The target is the NIF system FeS cluster assembly NifU N-terminal domain-containing protein from Campylobacterota.

Target sequence: MENTLNQEIIEHLMHPKNYGPLENPTGVGVGHSEESGEFVIFYLSCEAETLNGVGYATNGCHDTVVLGSMFTEMIKGETLSYAAAAAEKLREKVAQGPAKQQACAQMVLTAFEAAQINQRHRHEGSDEELHAIEIDMKCEVEG

Starting minibinder sequence: QKFKYSYEEIYEEYKDVFKKIKEKYGEDDIFEYFRKRGISEEELIEAISFVRNVFGDDYLKKL

Predicted starting complex, target first:
């Protein structure tokens, strides 16, 4: 079991999964920081409550890339409810960690939140193409 | 939860993984693979430590 996780980590680092846009997303979200210029884009494709497809892209560091790879693979094929619970657990796990880890997780998870908002807006009749949320990146001070 | 692992700890714990990666992808030296791509050993250990802490043994697999 530990070897399976360790192997998956190396494989995600070598070959990030789910990187890139979806052809027909049902929701698109961006988490971004004007201060750093960093962003994550998150793409959802849902039928009913099931995530049939997920995608992400980022100009962030390797930590952000690997987190996005593992998180998107974990939630792909699951319900939105499952994915939201996984996101909150991930947020809790990183809260006690270094500021850099908190910032990377915030980028990915905020983009996921924004994508869900865009999906809801589209379902309500909006022609909005994406939803963006600006992130306050003050965590470095606490180092 | 452990937020930082030493190089030696990662090397010992991942020895079997490195063997499987060599068999699957033909990569003899994972640290060299990443070094060629601009990822230092320190950066690699940091990334491993990060996702180990976040996902740990509770990493949810699809059934």

All structures and binding outcomes here are computed predictions, untested by experiment.

## Trial 1: Positions 13 and 17

The model suggests that mutating binder Glu13 to Lys and Val17 to Phe leaves affinity far below that of the starting design, the initial template. Glu13 sits near the like charge of target Glu2, and Val17 rests against target Asn6 and Gln7. The variant cannot be placed reliably, so its contacts offer no explanation.

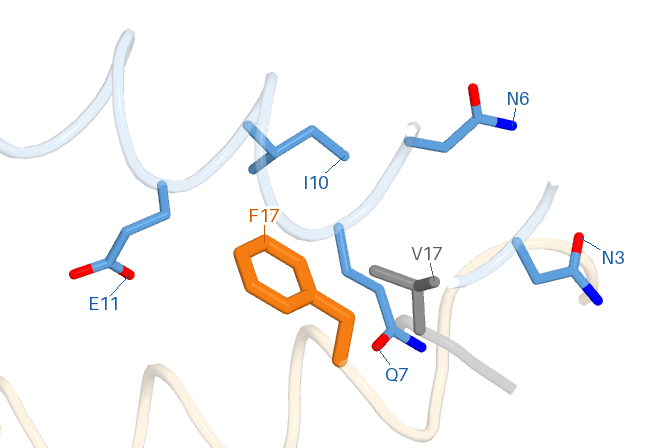
Val17 to Phe, with the old side chain gray, the new one orange, and target residues including Asn6 and Gln7 blue. Throughout, dashed lines are the polar contacts of just the one model drawn; the discussion ignores those that don't recur across predictions.

## Trial 2: Positions 24, 50 and 57

The variant assessed here carries Lys24 to His, Phe50 to His and Asp57 to Lys, and its predicted binding is far weaker than the template's. Lys24 forms a salt bridge with target Glu11, Phe50 lies against target Leu67 and Gln101, and Asp57 has no steady partner. No dependable complex emerges, though losing the charge pair or the nonpolar ring could be responsible.

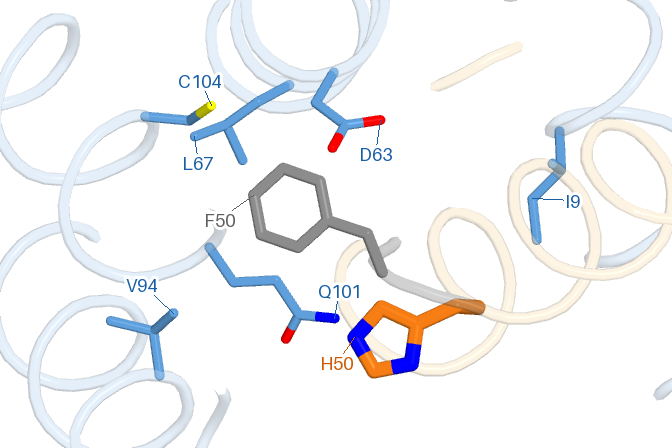
Phe50 to His, overlaid on the template's pose, near target Leu67 and Gln101.

## Trial 3: Positions 55 and 59

With Phe55 to Ile and Tyr59 to Ile, the computed interaction is greatly weakened. Both original rings cover target Met70 and Met74, and Phe55 also reaches target Leu67, Phe71 and Leu90. The variant's placement is uncertain, but shorter, branched side chains may be unable to span this hydrophobic patch.

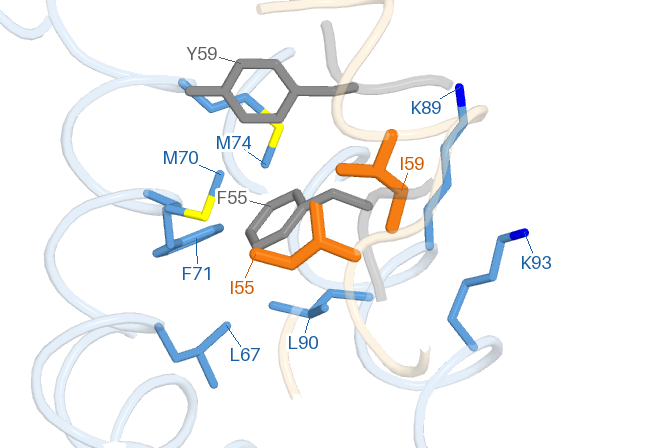
Phe55 to Ile and Tyr59 to Ile near target Met70, Met74 and Leu90.

## Trial 4: Positions 46, 47 and 57

Built from the template with Glu46 to Ser, Ala47 to Ile and Asp57 to Glu, this variant is predicted to be the stronger binder and becomes the template. Glu46 pairs with target Lys100 but lies close to the target's acidic Asp63; Ser46 instead hydrogen-bonds to target Gln101 through both backbone and side chain. Ile47 presses against target Leu13 and Asp63, which alanine only grazes, and Glu57 reaches target Leu5. Reduced repulsion, new hydrogen bonds and fuller packing may all contribute.

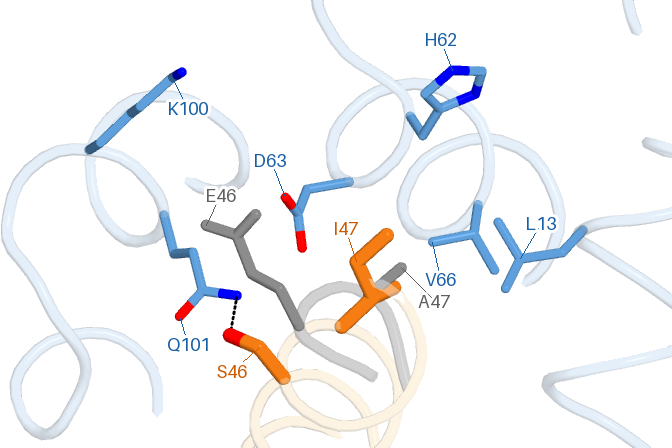
Ala47 to Ile and Glu46 to Ser near target Leu13, Asp63 and Gln101.

## Trial 5: Positions 25 and 46

The variant with Tyr25 to Ile and Ser46 to Val is expected to bind far worse. Tyr25 spans target Glu11, Met14 and His15, whereas isoleucine retains only Met14. Val46, lacking a hydroxyl, gives up the hydrogen bonding to target Gln101. Either loss could matter.

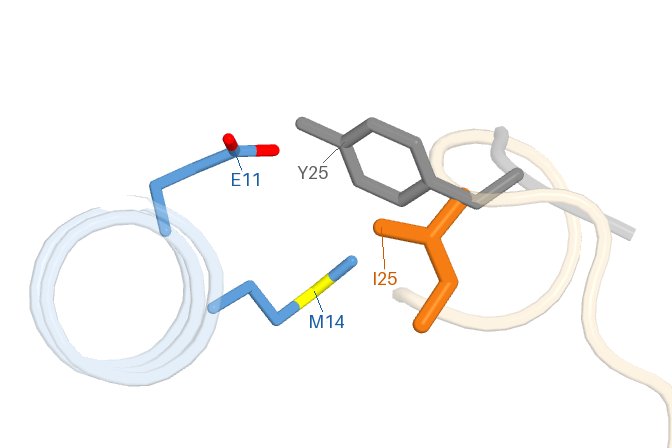
Tyr25 to Ile near target Glu11 and Met14, with the template overlaid on the new pose.

## Trial 6: Positions 13, 47 and 53

The mutations are Glu13 to Thr, Ile47 to Glu and Asn53 to Tyr; the predicted effect is a much looser hold. Position 13 stays peripheral, and Tyr53 keeps a hydrogen bond to target Gln96. Glu47 gains one to target His62 but brings negative charge beside target Asp63, while the binder's Ser46 loses its backbone bond. Repulsion plausibly outweighs the gain.

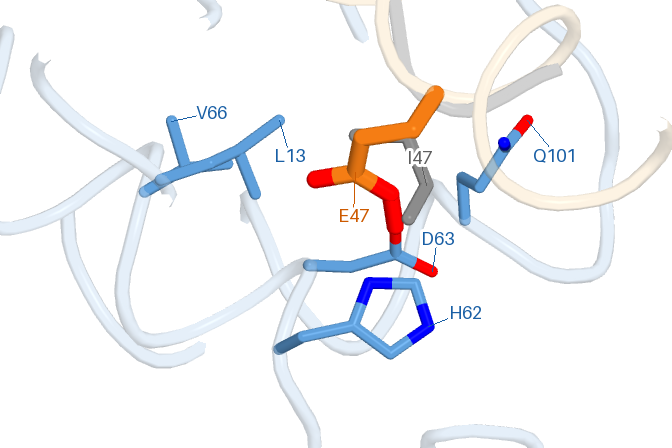
Ile47 to Glu near target His62 and Asp63.

## Trial 7: Positions 33 and 55

The model suggests that Tyr33 to Arg with Phe55 to Val leaves affinity far lower. Arg33 only brushes target Met14, on which tyrosine rests. Val55 keeps target Met70 and Leu90 but loses Leu67, Phe71 and Met74. Together with trial 3, this suggests that the patch needs a large side chain.

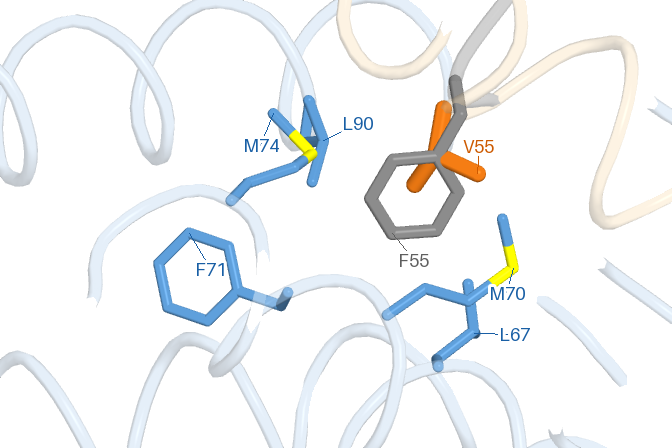
Phe55 to Val among target Leu67, Met70, Phe71, Met74 and Leu90.

## Trial 8: Positions 37, 44 and 62

Under assessment here are Arg37 to Leu, Leu44 to Met and Lys62 to Val, and modelled binding is far weaker than the template's. Arg37 and Leu44 scarcely meet the target, while Lys62 hydrogen-bonds to target Tyr82. A valine side chain cannot make that bond, but without a trustworthy pose the cause remains open.

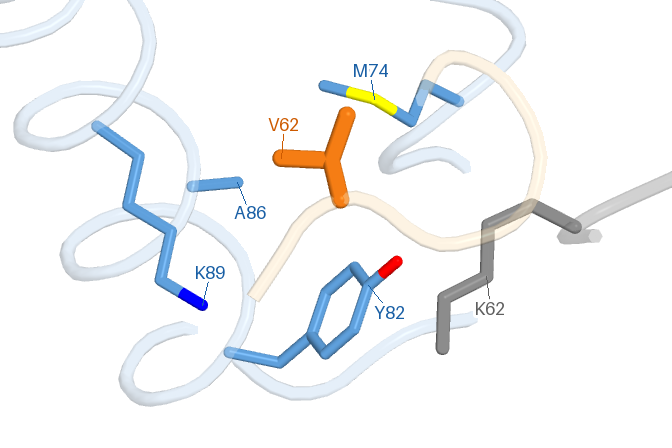
Lys62 to Val, overlaid on the template's pose, near target Met74 and Tyr82.

## Trial 9: Positions 25 and 43

With Tyr25 to Lys and Glu43 to His, the predicted interaction is sharply weakened. His43 adds a hydrogen bond to target Asp63, but Lys25 keeps only target Met14, and neighbouring Lys24 loses its salt bridge to target Glu11. As in trial 5, the broad tyrosine ring appears hard to replace.

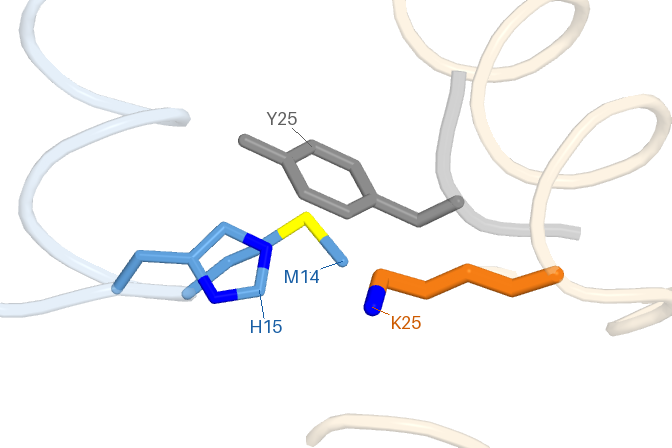
Tyr25 to Lys near target Met14 and His15, with the template overlaid on the new pose.

## Trial 10: Positions 34, 50 and 62

Made from the template by Phe34 to Tyr, Phe50 to Val and Lys62 to Glu, this variant is predicted to be much the weaker binder. Phe34 contacts target Ile10, Leu13 and Met14; Phe50, target Gly97, Gln101 and Ala105; and Lys62, target Tyr82. The new arrangement is unresolved, leaving a hydroxyl in nonpolar surroundings, a lost ring and a reversed charge as possible causes.

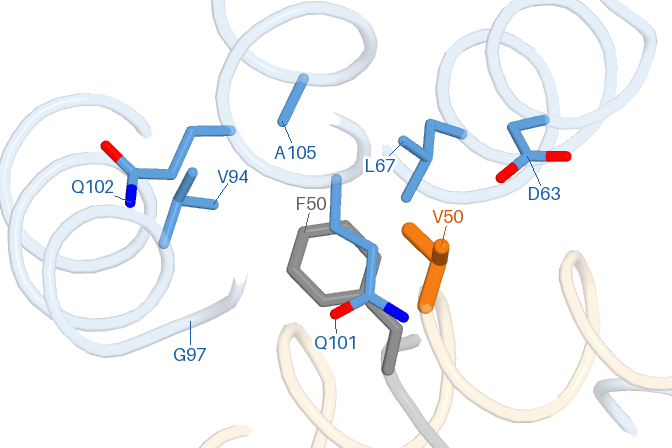
Phe50 to Val near target Gly97, Gln101 and Ala105.

## Trial 11: Positions 14, 48 and 53

The variant with Tyr14 to Leu, Ile48 to Val and Asn53 to Ser is expected to bind better and becomes the template. Where Tyr14 skims target Asn6, Leu14 settles against target Ile10, as do the binder's Phe18 and Leu44. Val48 keeps target Ile9 but releases Ile10, and Ser53 forfeits the hydrogen bond to target Gln96. Hydrophobic repacking around Ile10 may more than repay these losses.

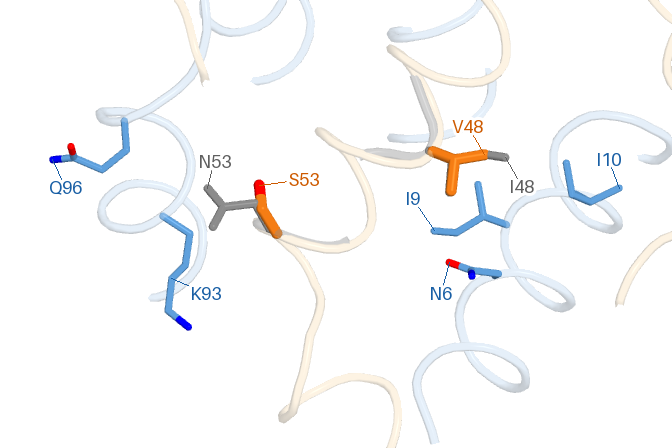
Ile48 to Val and Asn53 to Ser near target Ile9, Ile10 and Gln96.

## Trial 12: Positions 44 and 47

The change is Leu44 to Phe with Ile47 to Glu; the computed hold is far looser. Phe44 adds contact with target Leu13, but binder Leu14 leaves target Ile10. Glu47 hydrogen-bonds to target Gln101 yet again sits beside target Asp63, supporting the case for repulsion without isolating it.

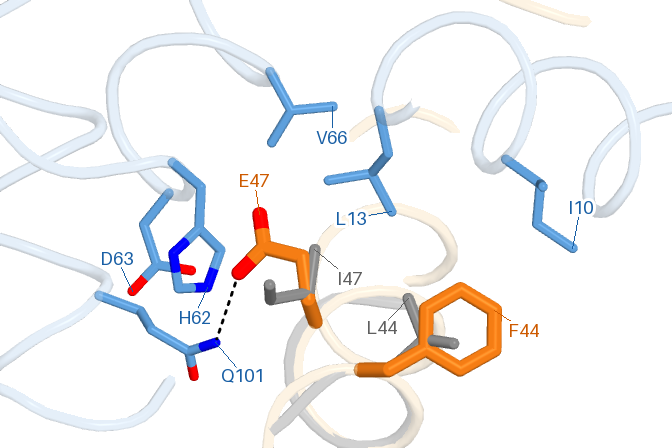
Ile47 to Glu and Leu44 to Phe near target Ile10, Leu13 and Asp63.

## Trial 13: Positions 13, 17 and 52

According to the model, Glu13 to Lys, Val17 to Arg and Arg52 to Lys leave affinity much lower. Lys52 preserves a hydrogen bond to target Asn6, but not the salt bridge to target Glu2. Lys13 and Arg17 lose their predecessors' contacts around Asn6, and binder Phe18 parts from target Ile10. Poorer packing along this helix is a plausible cause.

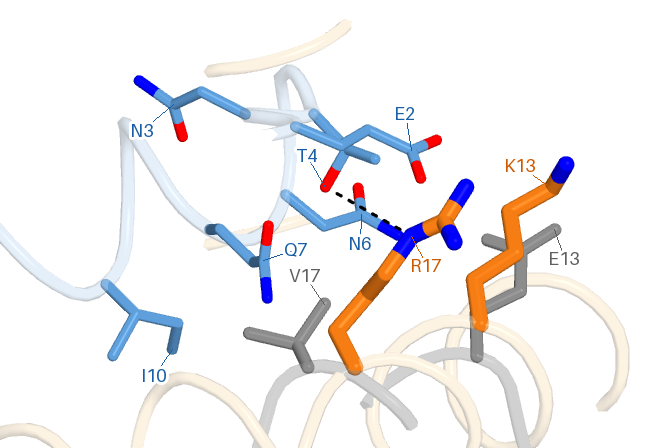
Val17 to Arg and Glu13 to Lys near target Glu2, Asn6 and Gln7.

## Trial 14: Positions 3, 16 and 60

The variant examined here has Phe3 to Trp, Asp16 to Glu and Leu60 to His, and its predicted binding is about on par with that of the template, which is retained. Trp3 covers target Gln96, Gly97 and Pro98 just as phenylalanine does, and position 16 stays marginal. His60 trades packing near target Leu5 for a hydrogen bond to target Glu8, perhaps an even exchange.

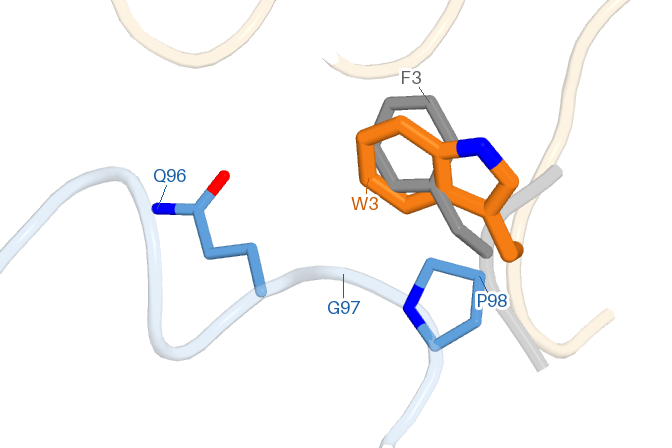
Phe3 to Trp beside target Gln96, Gly97 and Pro98.

## Trial 15: Positions 17 and 58

With Val17 to Gly and Asp58 to Glu, the modelled interaction is strengthened, and both mutations enter the template. Glu58 maintains the salt bridge to target Lys89. Gly17 surrenders valine's contacts, but binder Phe18 now meets target Asn6 and Gln7, and binder Ile21 also reaches Gln7. A small, flexible loop residue may let its neighbours approach more closely.

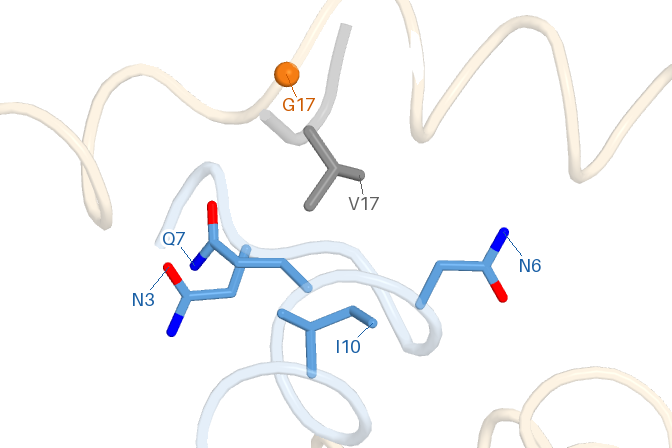
Val17 to Gly near target Asn6, Gln7 and Ile10.

## Trial 16: Positions 14, 39 and 53

Derived from the template by Leu14 to Met, Ile39 to Met and Ser53 to Pro, this variant is predicted to be by far the weaker binder. Methionine at 39 still contacts target His62, but at 14 it hardly reaches target Ile10. Proline may distort the binder's fourth helix, where Phe50 loses target Gly97 and Val51 loses target Leu67.

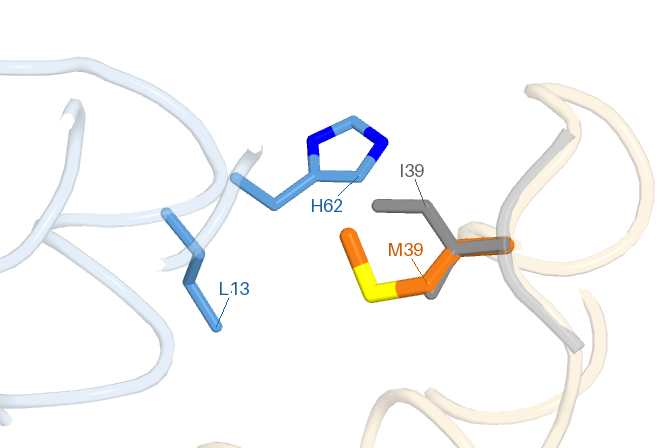
Ile39 to Met near target Leu13 and His62.

## What the target wants

The best design comes from trial 15, combines the mutations of trials 4, 11 and 15, and is predicted to bind far better than the start.

Final sequence: QKFKYSYEEIYEELKDGFKKIKEKYGEDDIFEYFRKRGISEEELISIVSFVRSVFGEEYLKKL

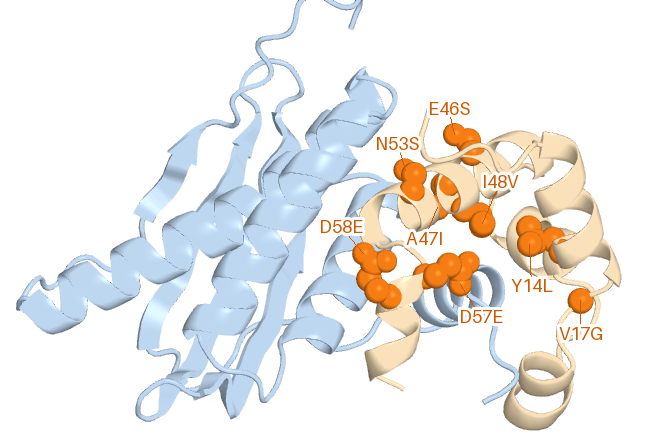
The final complex, with the target pale blue, the binder pale orange and side chains that differ from the start as orange spheres.

The predictions favor broad hydrophobic coverage. Binder Leu14, Phe18, Ile21, Tyr25 and Phe34 cover the target helix bearing Ile10 and Met14, while binder Phe50, Val51, Phe55 and Tyr59 cover the surface around target Leu67, Met70 and Met74. Near target Asp63 and Gln101, the preferred pairing is a small hydrogen-bonding residue at 46 and a nonpolar one at 47. Glycine appears to suit position 17, and binder Lys24, Glu58 and Lys62 complement target Glu11, Lys89 and Glu78, respectively.

The predictions disfavor replacing the large rings at 25, 50, 55 and 59, or placing an acid at 47, bulk at 17 or proline at 53. Because every trial combines mutations, each single-position preference remains an inference.